The target is the ArnR1-like winged helix-turn-helix domain-containing protein from Acidianus.

Target sequence: MSERKGKLSTIKIKIITFLCVGEASFKEIKDNVNLSTDSLKFHLADLQADGIVEITKKRYHLTKEGLLLCNEYSRTNVR

Starting nanobody sequence: DVQLVESGGGLVQPGGSLRLSCAYSGSTSSIILLDWYRQAPGKERELVAGIGVDEDADADSTNYADSVKGRFTISRDSAKNTVYLQMNSLKPEDTAVYYCNALVIENGRQVEYWGQGTQVTVSS

Modelled complex:
């Protein structure tokens, strides 16, 4: 488990966890994580820059790296 | 690429109304969100209203800043590639340059495009 304090905020973790089960539109993410438009634009741009999220056919989804993070969080929550 | 051109700004008295238009062109099928922002002198740009473009939805989704709820209405005419901002009950604090913004998916990444802005002045 690699921990970089301040690298992944609670908000970013919520976005990753939501996308863990499948792709979603901007609106679907915004409604689930309860963010303003500007805040979500910012966090998604950060996640894209970090190689965690990418977009296909107007839907955001996790990359391979993002799925590894998602699996880490899911194992913690499932147990 | 997406191009955005705003129009409809002007000078109006408090309590008056204006309708802003934003004509969008280019790779318009890649647009996922159309927003109106505004910026008053010496202040940061702020979101005023937004409208989501979701091909799977029956109707576009809208959202508004608290300061304009009940007074402003965003709408879209997809046949004309135009988004509108109807501004009613205008107040001096609504004075700003209003910008159209598009969030677009290009090469698997989100990209923002901005119009040139249109001035709205509310003065007695």
């Amino acid at each position: 488990m690699s921990e970089r304090k301040g690298k992944l905020s609670t908000i970013k973790i919520k976005i990753i966890t939501f996308l863990c089960v499948g792709e979603a539109s901007f609106k679907e993410i915004k409604d689930n994580v309860n963010l303003s438009t500007d805040s979500l634009k910012f966090h998604l741009a950060d996640l894209q820059a970090d190689g965690i999220v990418e977009i296909t056919k107007k839907r955001y989804h996790l990359t391979k790296e993002g799925l590894l993070l998602c699996n880490e969080y899911s194992r913690t929550n499932v147990r | 690429d997406v191009q955005l051109v705003e129009s409809g700004g002007g000078l109006v008295q408090p309590g008056g109304s204006l309708r802003l238009s934003c004509a969008y062109s280019g790779s318009t099928s890649s647009i996922i969100l159309l927003d109106w922002y505004r910026q008053a002198p010496g202040k940061e740009r702020e979101l005023v209203a937004g409208i989501g473009v979701d091909e799977d939805a029956d109707a576009d989704s809208t959202n508004y800043a608290d300061s304009v709820k009940g007074r402003f209405t965003i709408s879209r005419d997809s046949a004309k590639n135009t988004v509108y901002l109807q501004m009613n009950s205008l107040k001096p604090e609504d004075t700003a340059v209003y910008y159209c913004n598009a969030l677009v998916i290009e090469n698997g990444r989100q990209v923002e495009y901005w119009g040139q802005g249109t001035q709205v002045t509310v003065s007695s």

Every structure and every change in binding described here is a prediction, not a measurement.

## Mutant 1: position 112

The nanobody swap E112->Y is predicted to weaken binding greatly. In the starting design, E112 of CDR3 forms a salt bridge with target K41. The mutant cannot be placed reliably on the target, so its contacts are unknown. Tyrosine is neutral, however, and losing the charge pair is a likely cost. The starting sequence remains the working design.

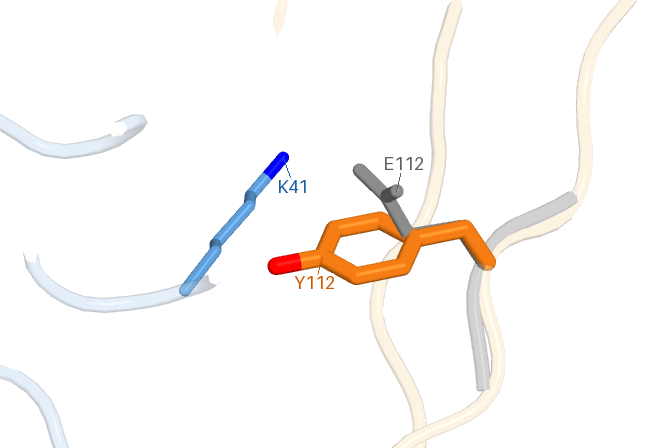
E112->Y overlaid on the earlier pose near target K41, with the old side chain gray, the new one orange and the target's residues blue. Throughout, dashed lines are the polar contacts of just the one model drawn; the text goes by what most predictions agree on, which may be fewer bonds.

## Mutant 2: position 32

With I32->H, the nanobody ranks far lower. This CDR1 isoleucine rests against target K58 and Y60, where a lysine's hydrocarbon stem and an aromatic ring offer nonpolar surface. No dependable arrangement emerges with histidine, which is flatter and more polar and probably suits that surface poorly.

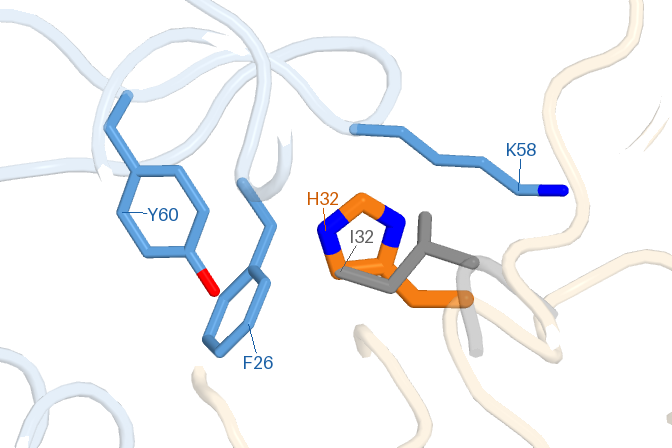
I32->H beside target F26, K58 and Y60.

## Mutant 3: positions 32, 55 and 108

Together, I32->V, E55->D and G108->S lower the predicted affinity. Besides the packing of I32, they put at risk a salt bridge from E55 in CDR2 to target K58, and a hydrogen bond between the backbones of G108 in CDR3 and target I55. Each swap is chemically modest, but the mutant's geometry is uncertain and none can be singled out.

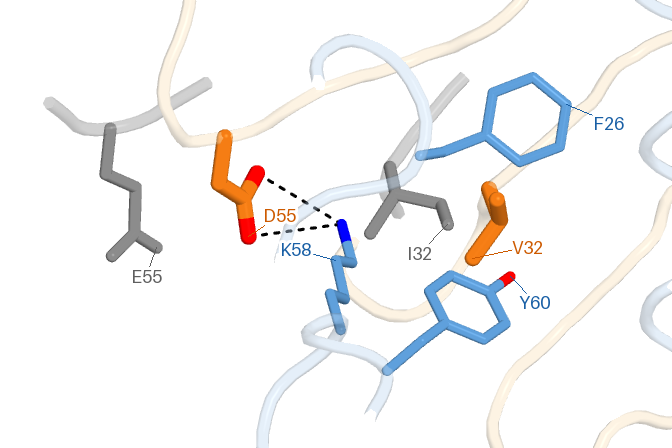
I32->V and E55->D with target F26, K58 and Y60.

## Mutant 4: positions 29 and 35

The CDR1 pair S29->T and D35->F is predicted to be very harmful. S29 hydrogen-bonds to target K58 through its backbone, which threonine could in principle also do. D35 forms a salt bridge with target K41, which phenylalanine cannot. That makes D35->F the likelier culprit, though there is no trustworthy structure to confirm it.

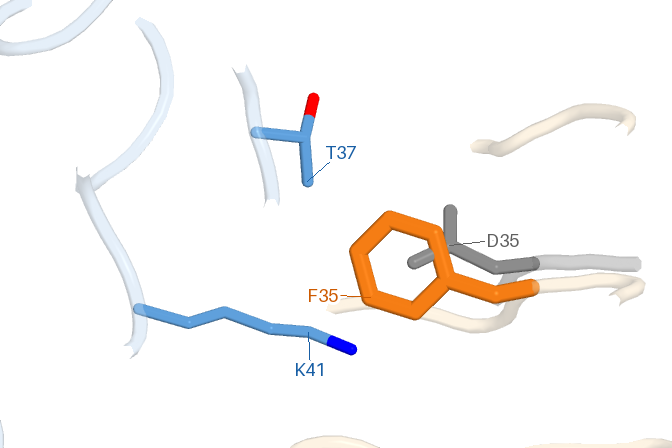
D35->F near target T37 and K41.

## Mutant 5: positions 30 and 109

Combining S30->D in CDR1 with R109->T in CDR3 is predicted to strengthen binding. Before and after, position 30 only grazes target K58, and position 109 only grazes target Q48 and I55. Binder I31 even loses its backbone hydrogen bond to K58, so the contacts do not explain the gain. Both swaps make the nanobody more negative, which may suit this lysine-rich site. The mutant becomes the working design.

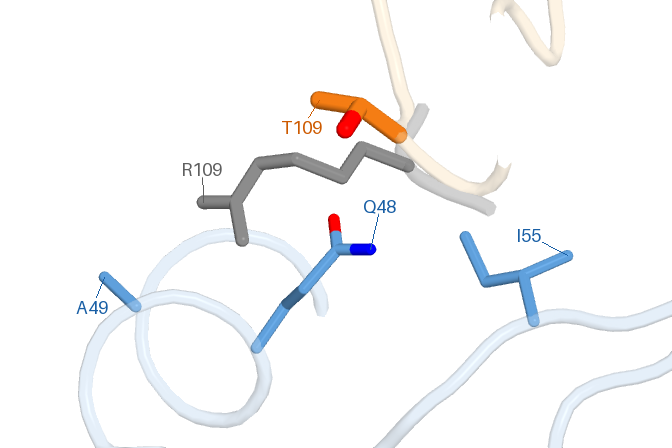
R109->T beside target Q48, A49 and I55.

## Mutant 6: position 103

The CDR3 swap L103->R ranks far below the new working design. Leucine lies against target F26 and K41, while the arginine mutant finds no convincing fit. A positive charge here would plausibly repel K41 and spoil the nonpolar contact with F26.

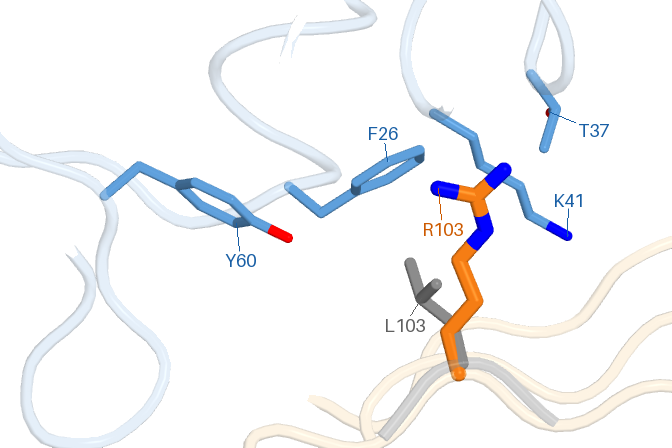
L103->R overlaid on the earlier pose, with target F26, T37, K41 and Y60.

## Mutant 7: positions 33, 103 and 108

Predicted affinity is much lower with L33->D, L103->S and G108->K. In the working design, L33 of CDR1 and L103 both touch target F26, and the G108 backbone now hydrogen-bonds to target Q48. The mutant's placement is unresolved. Replacing two leucines beside an aromatic ring with short polar residues probably hurts, although the added lysine may also contribute.

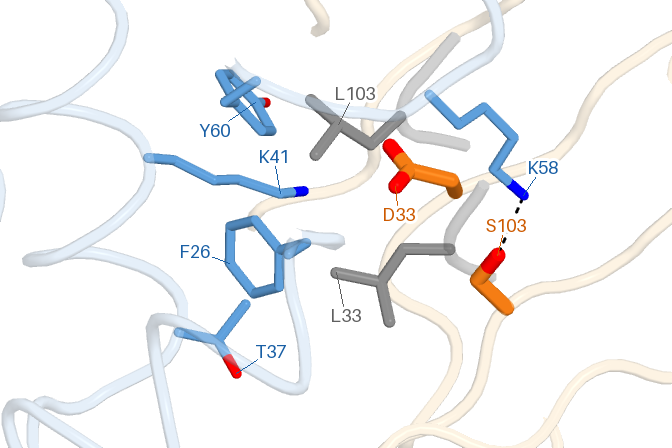
L33->D and L103->S among target residues including F26 and K41.

## Mutant 8: position 103

By the score, L103->Y is far inferior. Whether tyrosine keeps leucine's contacts with target F26 and K41 is unclear, because the complex is too uncertain to read. One possibility is that its hydroxyl is forced into a spot with no hydrogen-bonding partner.

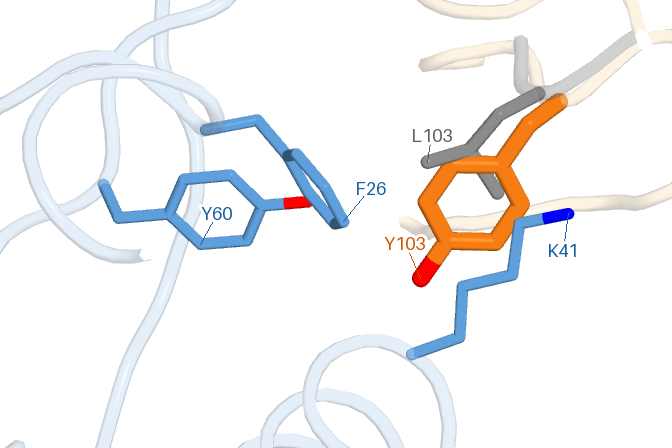
L103->Y with target F26, K41 and Y60.

## Mutant 9: positions 105 and 110

Two CDR3 swaps, I105->Y and Q110->V, are predicted to weaken binding sharply. I105 sits against target I55 and K58. Q110 hydrogen-bonds to target Y60 and the backbone of K41, while its own backbone bonds to Q48. No clear binding mode emerges for the mutant. Valine cannot make glutamine's side-chain hydrogen bonds, and tyrosine may crowd its neighbors, so either swap could be responsible.

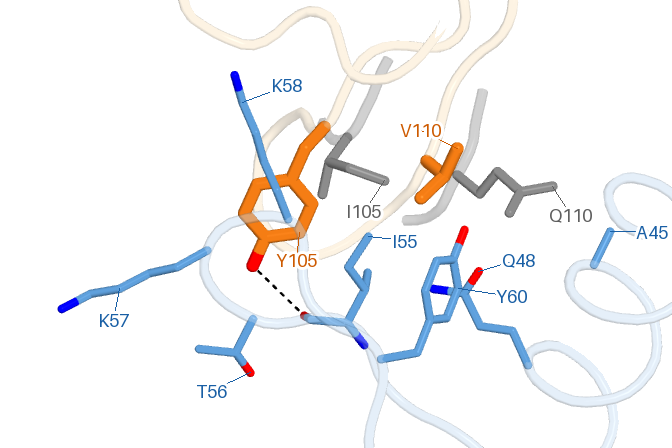
I105->Y and Q110->V near target residues including Q48, I55, K58 and Y60.

## Mutant 10: position 101

N101->W, also in CDR3, ranks far lower. The small asparagine hydrogen-bonds to target K41, one of several polar binder groups gathered around that lysine. Tryptophan lacks the amide oxygen and may be too bulky for this cluster, though its position cannot be modelled with confidence.

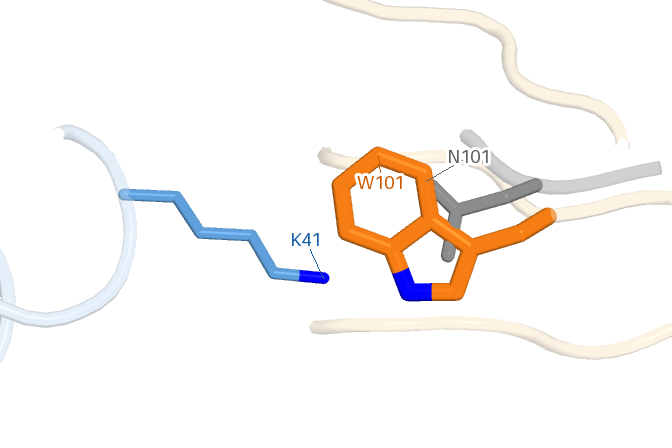
N101->W beside target K41.

## Mutant 11: positions 29, 31 and 103

The combination S29->G, I31->L and L103->V is predicted to be strongly harmful. In CDR1, the backbone hydrogen bond to target K58 disappears at position 29 and appears at 31, an apparently even trade. V103 still touches target K41 but no longer reaches F26. That missing contact is a plausible cause, although the valine is not tested alone.

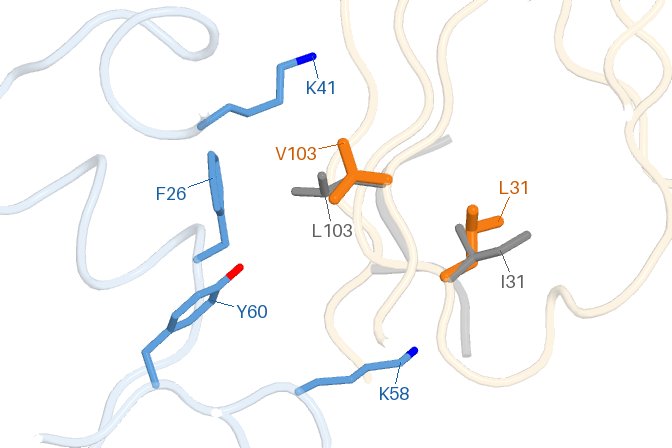
L103->V and I31->L with target F26, K41, K58 and Y60.

## Mutant 12: positions 55, 105 and 108

With E55->D, I105->S and G108->L, predicted affinity is higher. By this stage E55 has no consistent partner, and D55 merely brushes target K27. S105 keeps isoleucine's contacts with target I55 and K58 despite its smaller size. Where G108 made a backbone hydrogen bond to target Q48, L108 leans on target E54 and pairs its backbone with that of I55.

Elsewhere, binder I31 regains its backbone bond to target K58, framework L47 meets target T37, and binder T109 settles against target Q48. The added surface at 108 may help, but the credit belongs to the set, and all three swaps enter the working design.

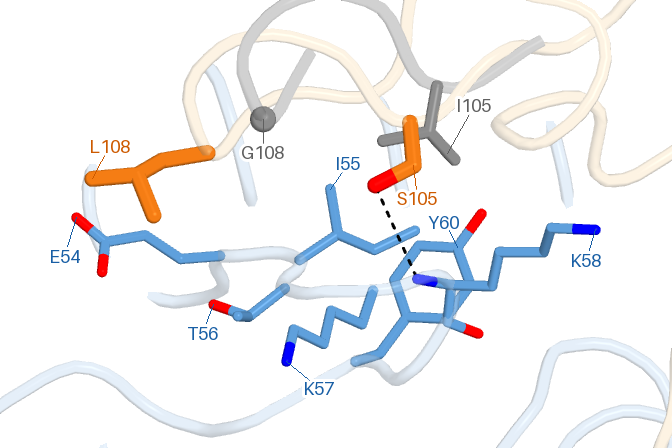
I105->S and G108->L along target E54 to K58, with Y60.

## Mutant 13: positions 32, 35 and 103

A mutant carrying I32->W, D35->E and L103->I is much inferior by the score. I32 now nestles among target F26, I55 and K58, D35 pairs with target K41, and L103 touches both F26 and K41. The new contacts cannot be assigned. These swaps broadly preserve charge and hydrophobicity, which suggests that size or shape matters at one or more of the positions.

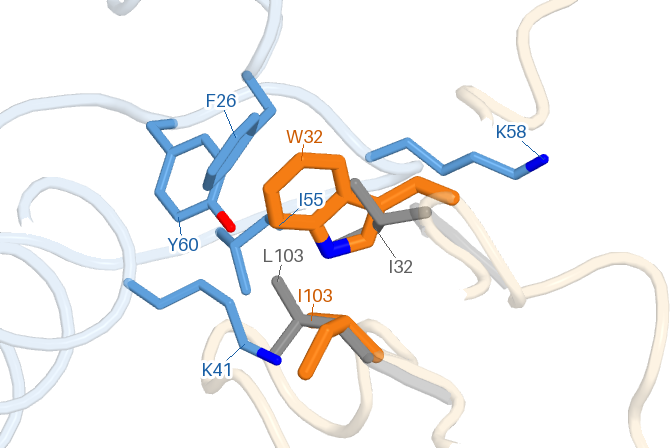
I32->W and L103->I overlaid on the earlier pose, with target F26, K41, I55, K58 and Y60.

## Mutant 14: position 103

On its own, L103->F is predicted to be helpful. Phenylalanine touches target F26 and K41 as leucine does, but the surrounding interface shifts. Binder D54 gains a salt bridge to target R59, while binder S105 and the N107 backbone gain hydrogen bonds to target Q48. In exchange, binder L33 parts from target K41, and binder L47 and N63 from target T37.

A flat, nonpolar ring probably fits well against F26 and the lysine stem. The comparison with L103->Y points to tyrosine's hydroxyl, rather than its ring, as the earlier problem. F103 is carried forward.

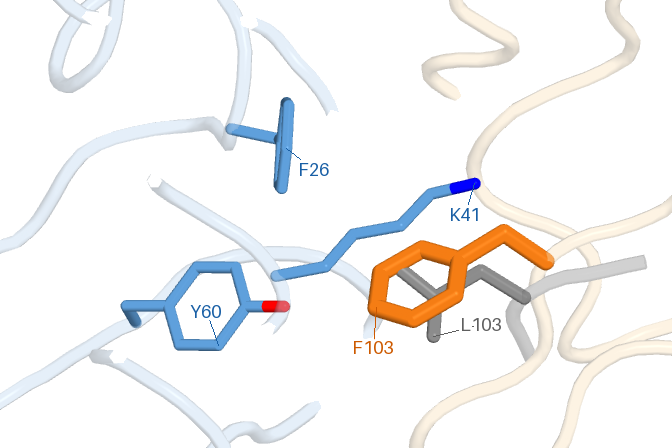
L103->F beside target F26, K41 and Y60.

## Mutant 15: positions 32, 103 and 108

The swaps I32->M, F103->E and L108->M give a much lower predicted affinity. All three original side chains provide packing: I32 against target F26, I55 and K58, F103 against F26 and K41, and L108 against Q48 and E54. The mutant has no well-defined position on the target. The methionines remain nonpolar, so the charge at 103 is the leading suspect, though it is not isolated.

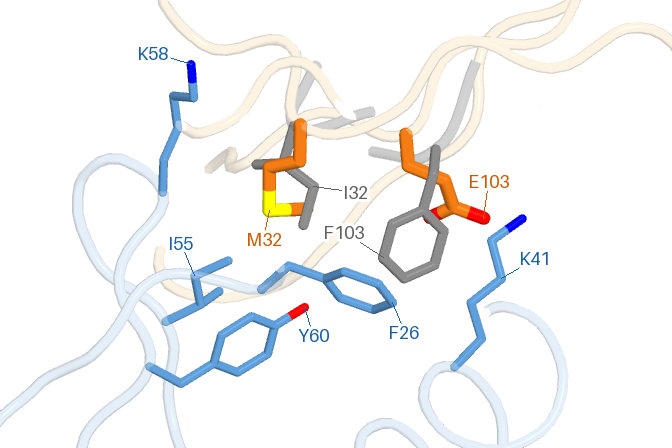
I32->M and F103->E with target F26, K41, I55, K58 and Y60.

## Mutant 16: positions 29, 103 and 107

Introducing S29->Y, F103->D and N107->Q is predicted to weaken binding greatly. Position 29 only skims target K58 either way. D103 forms a salt bridge with target K41 but gives up F26. In CDR3, Q107 loses the backbone hydrogen bonds that N107 makes to target Q48 and I55.

Binder L33, L47 and N63 pick up contacts, but binder Y37 stops packing against target D38, and the links from D54 to target R59 and from S105 to target Q48 break. The new salt bridge apparently cannot offset these losses.

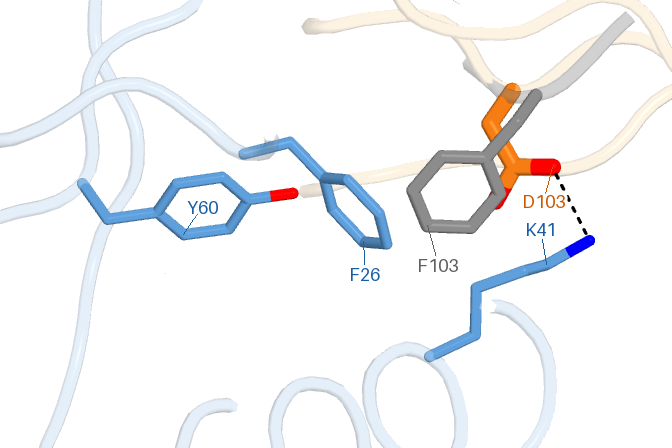
F103->D near target F26, K41 and Y60.

## The resulting design

Mutant 14 is the best overall and ranks far higher than the start. It carries S30->D, E55->D, L103->F, I105->S, G108->L and R109->T.

Final sequence: DVQLVESGGGLVQPGGSLRLSCAYSGSTSDIILLDWYRQAPGKERELVAGIGVDDDADADSTNYADSVKGRFTISRDSAKNTVYLQMNSLKPEDTAVYYCNAFVSENLTQVEYWGQGTQVTVSS

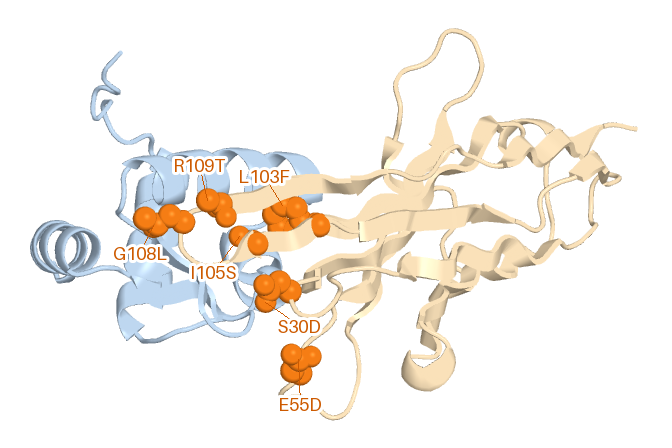
The final complex, with the target pale blue, the binder pale orange and side chains that differ from the start as orange spheres.

The predictions favor a nonpolar patch against target F26, built from binder I32, L33 and F103. At 103, phenylalanine outranks leucine, whereas arginine and tyrosine rank far below it. Every mutant that replaces I32 ranks lower, although only histidine is tested alone.

Around target K41, they favor polar and acidic partners: hydrogen bonds from binder Y37, N101 and Q110, and a salt bridge from E112. Binder D54 and D55 add salt bridges to target R59 and K58 in the final model. Along target Q48, E54 and I55, the favored combination is a small polar S105, backbone hydrogen bonds from N107 and packing from L108.

The predictions argue against charged or polar side chains facing F26, and against bulky aromatic residues in place of the polar groups around K41.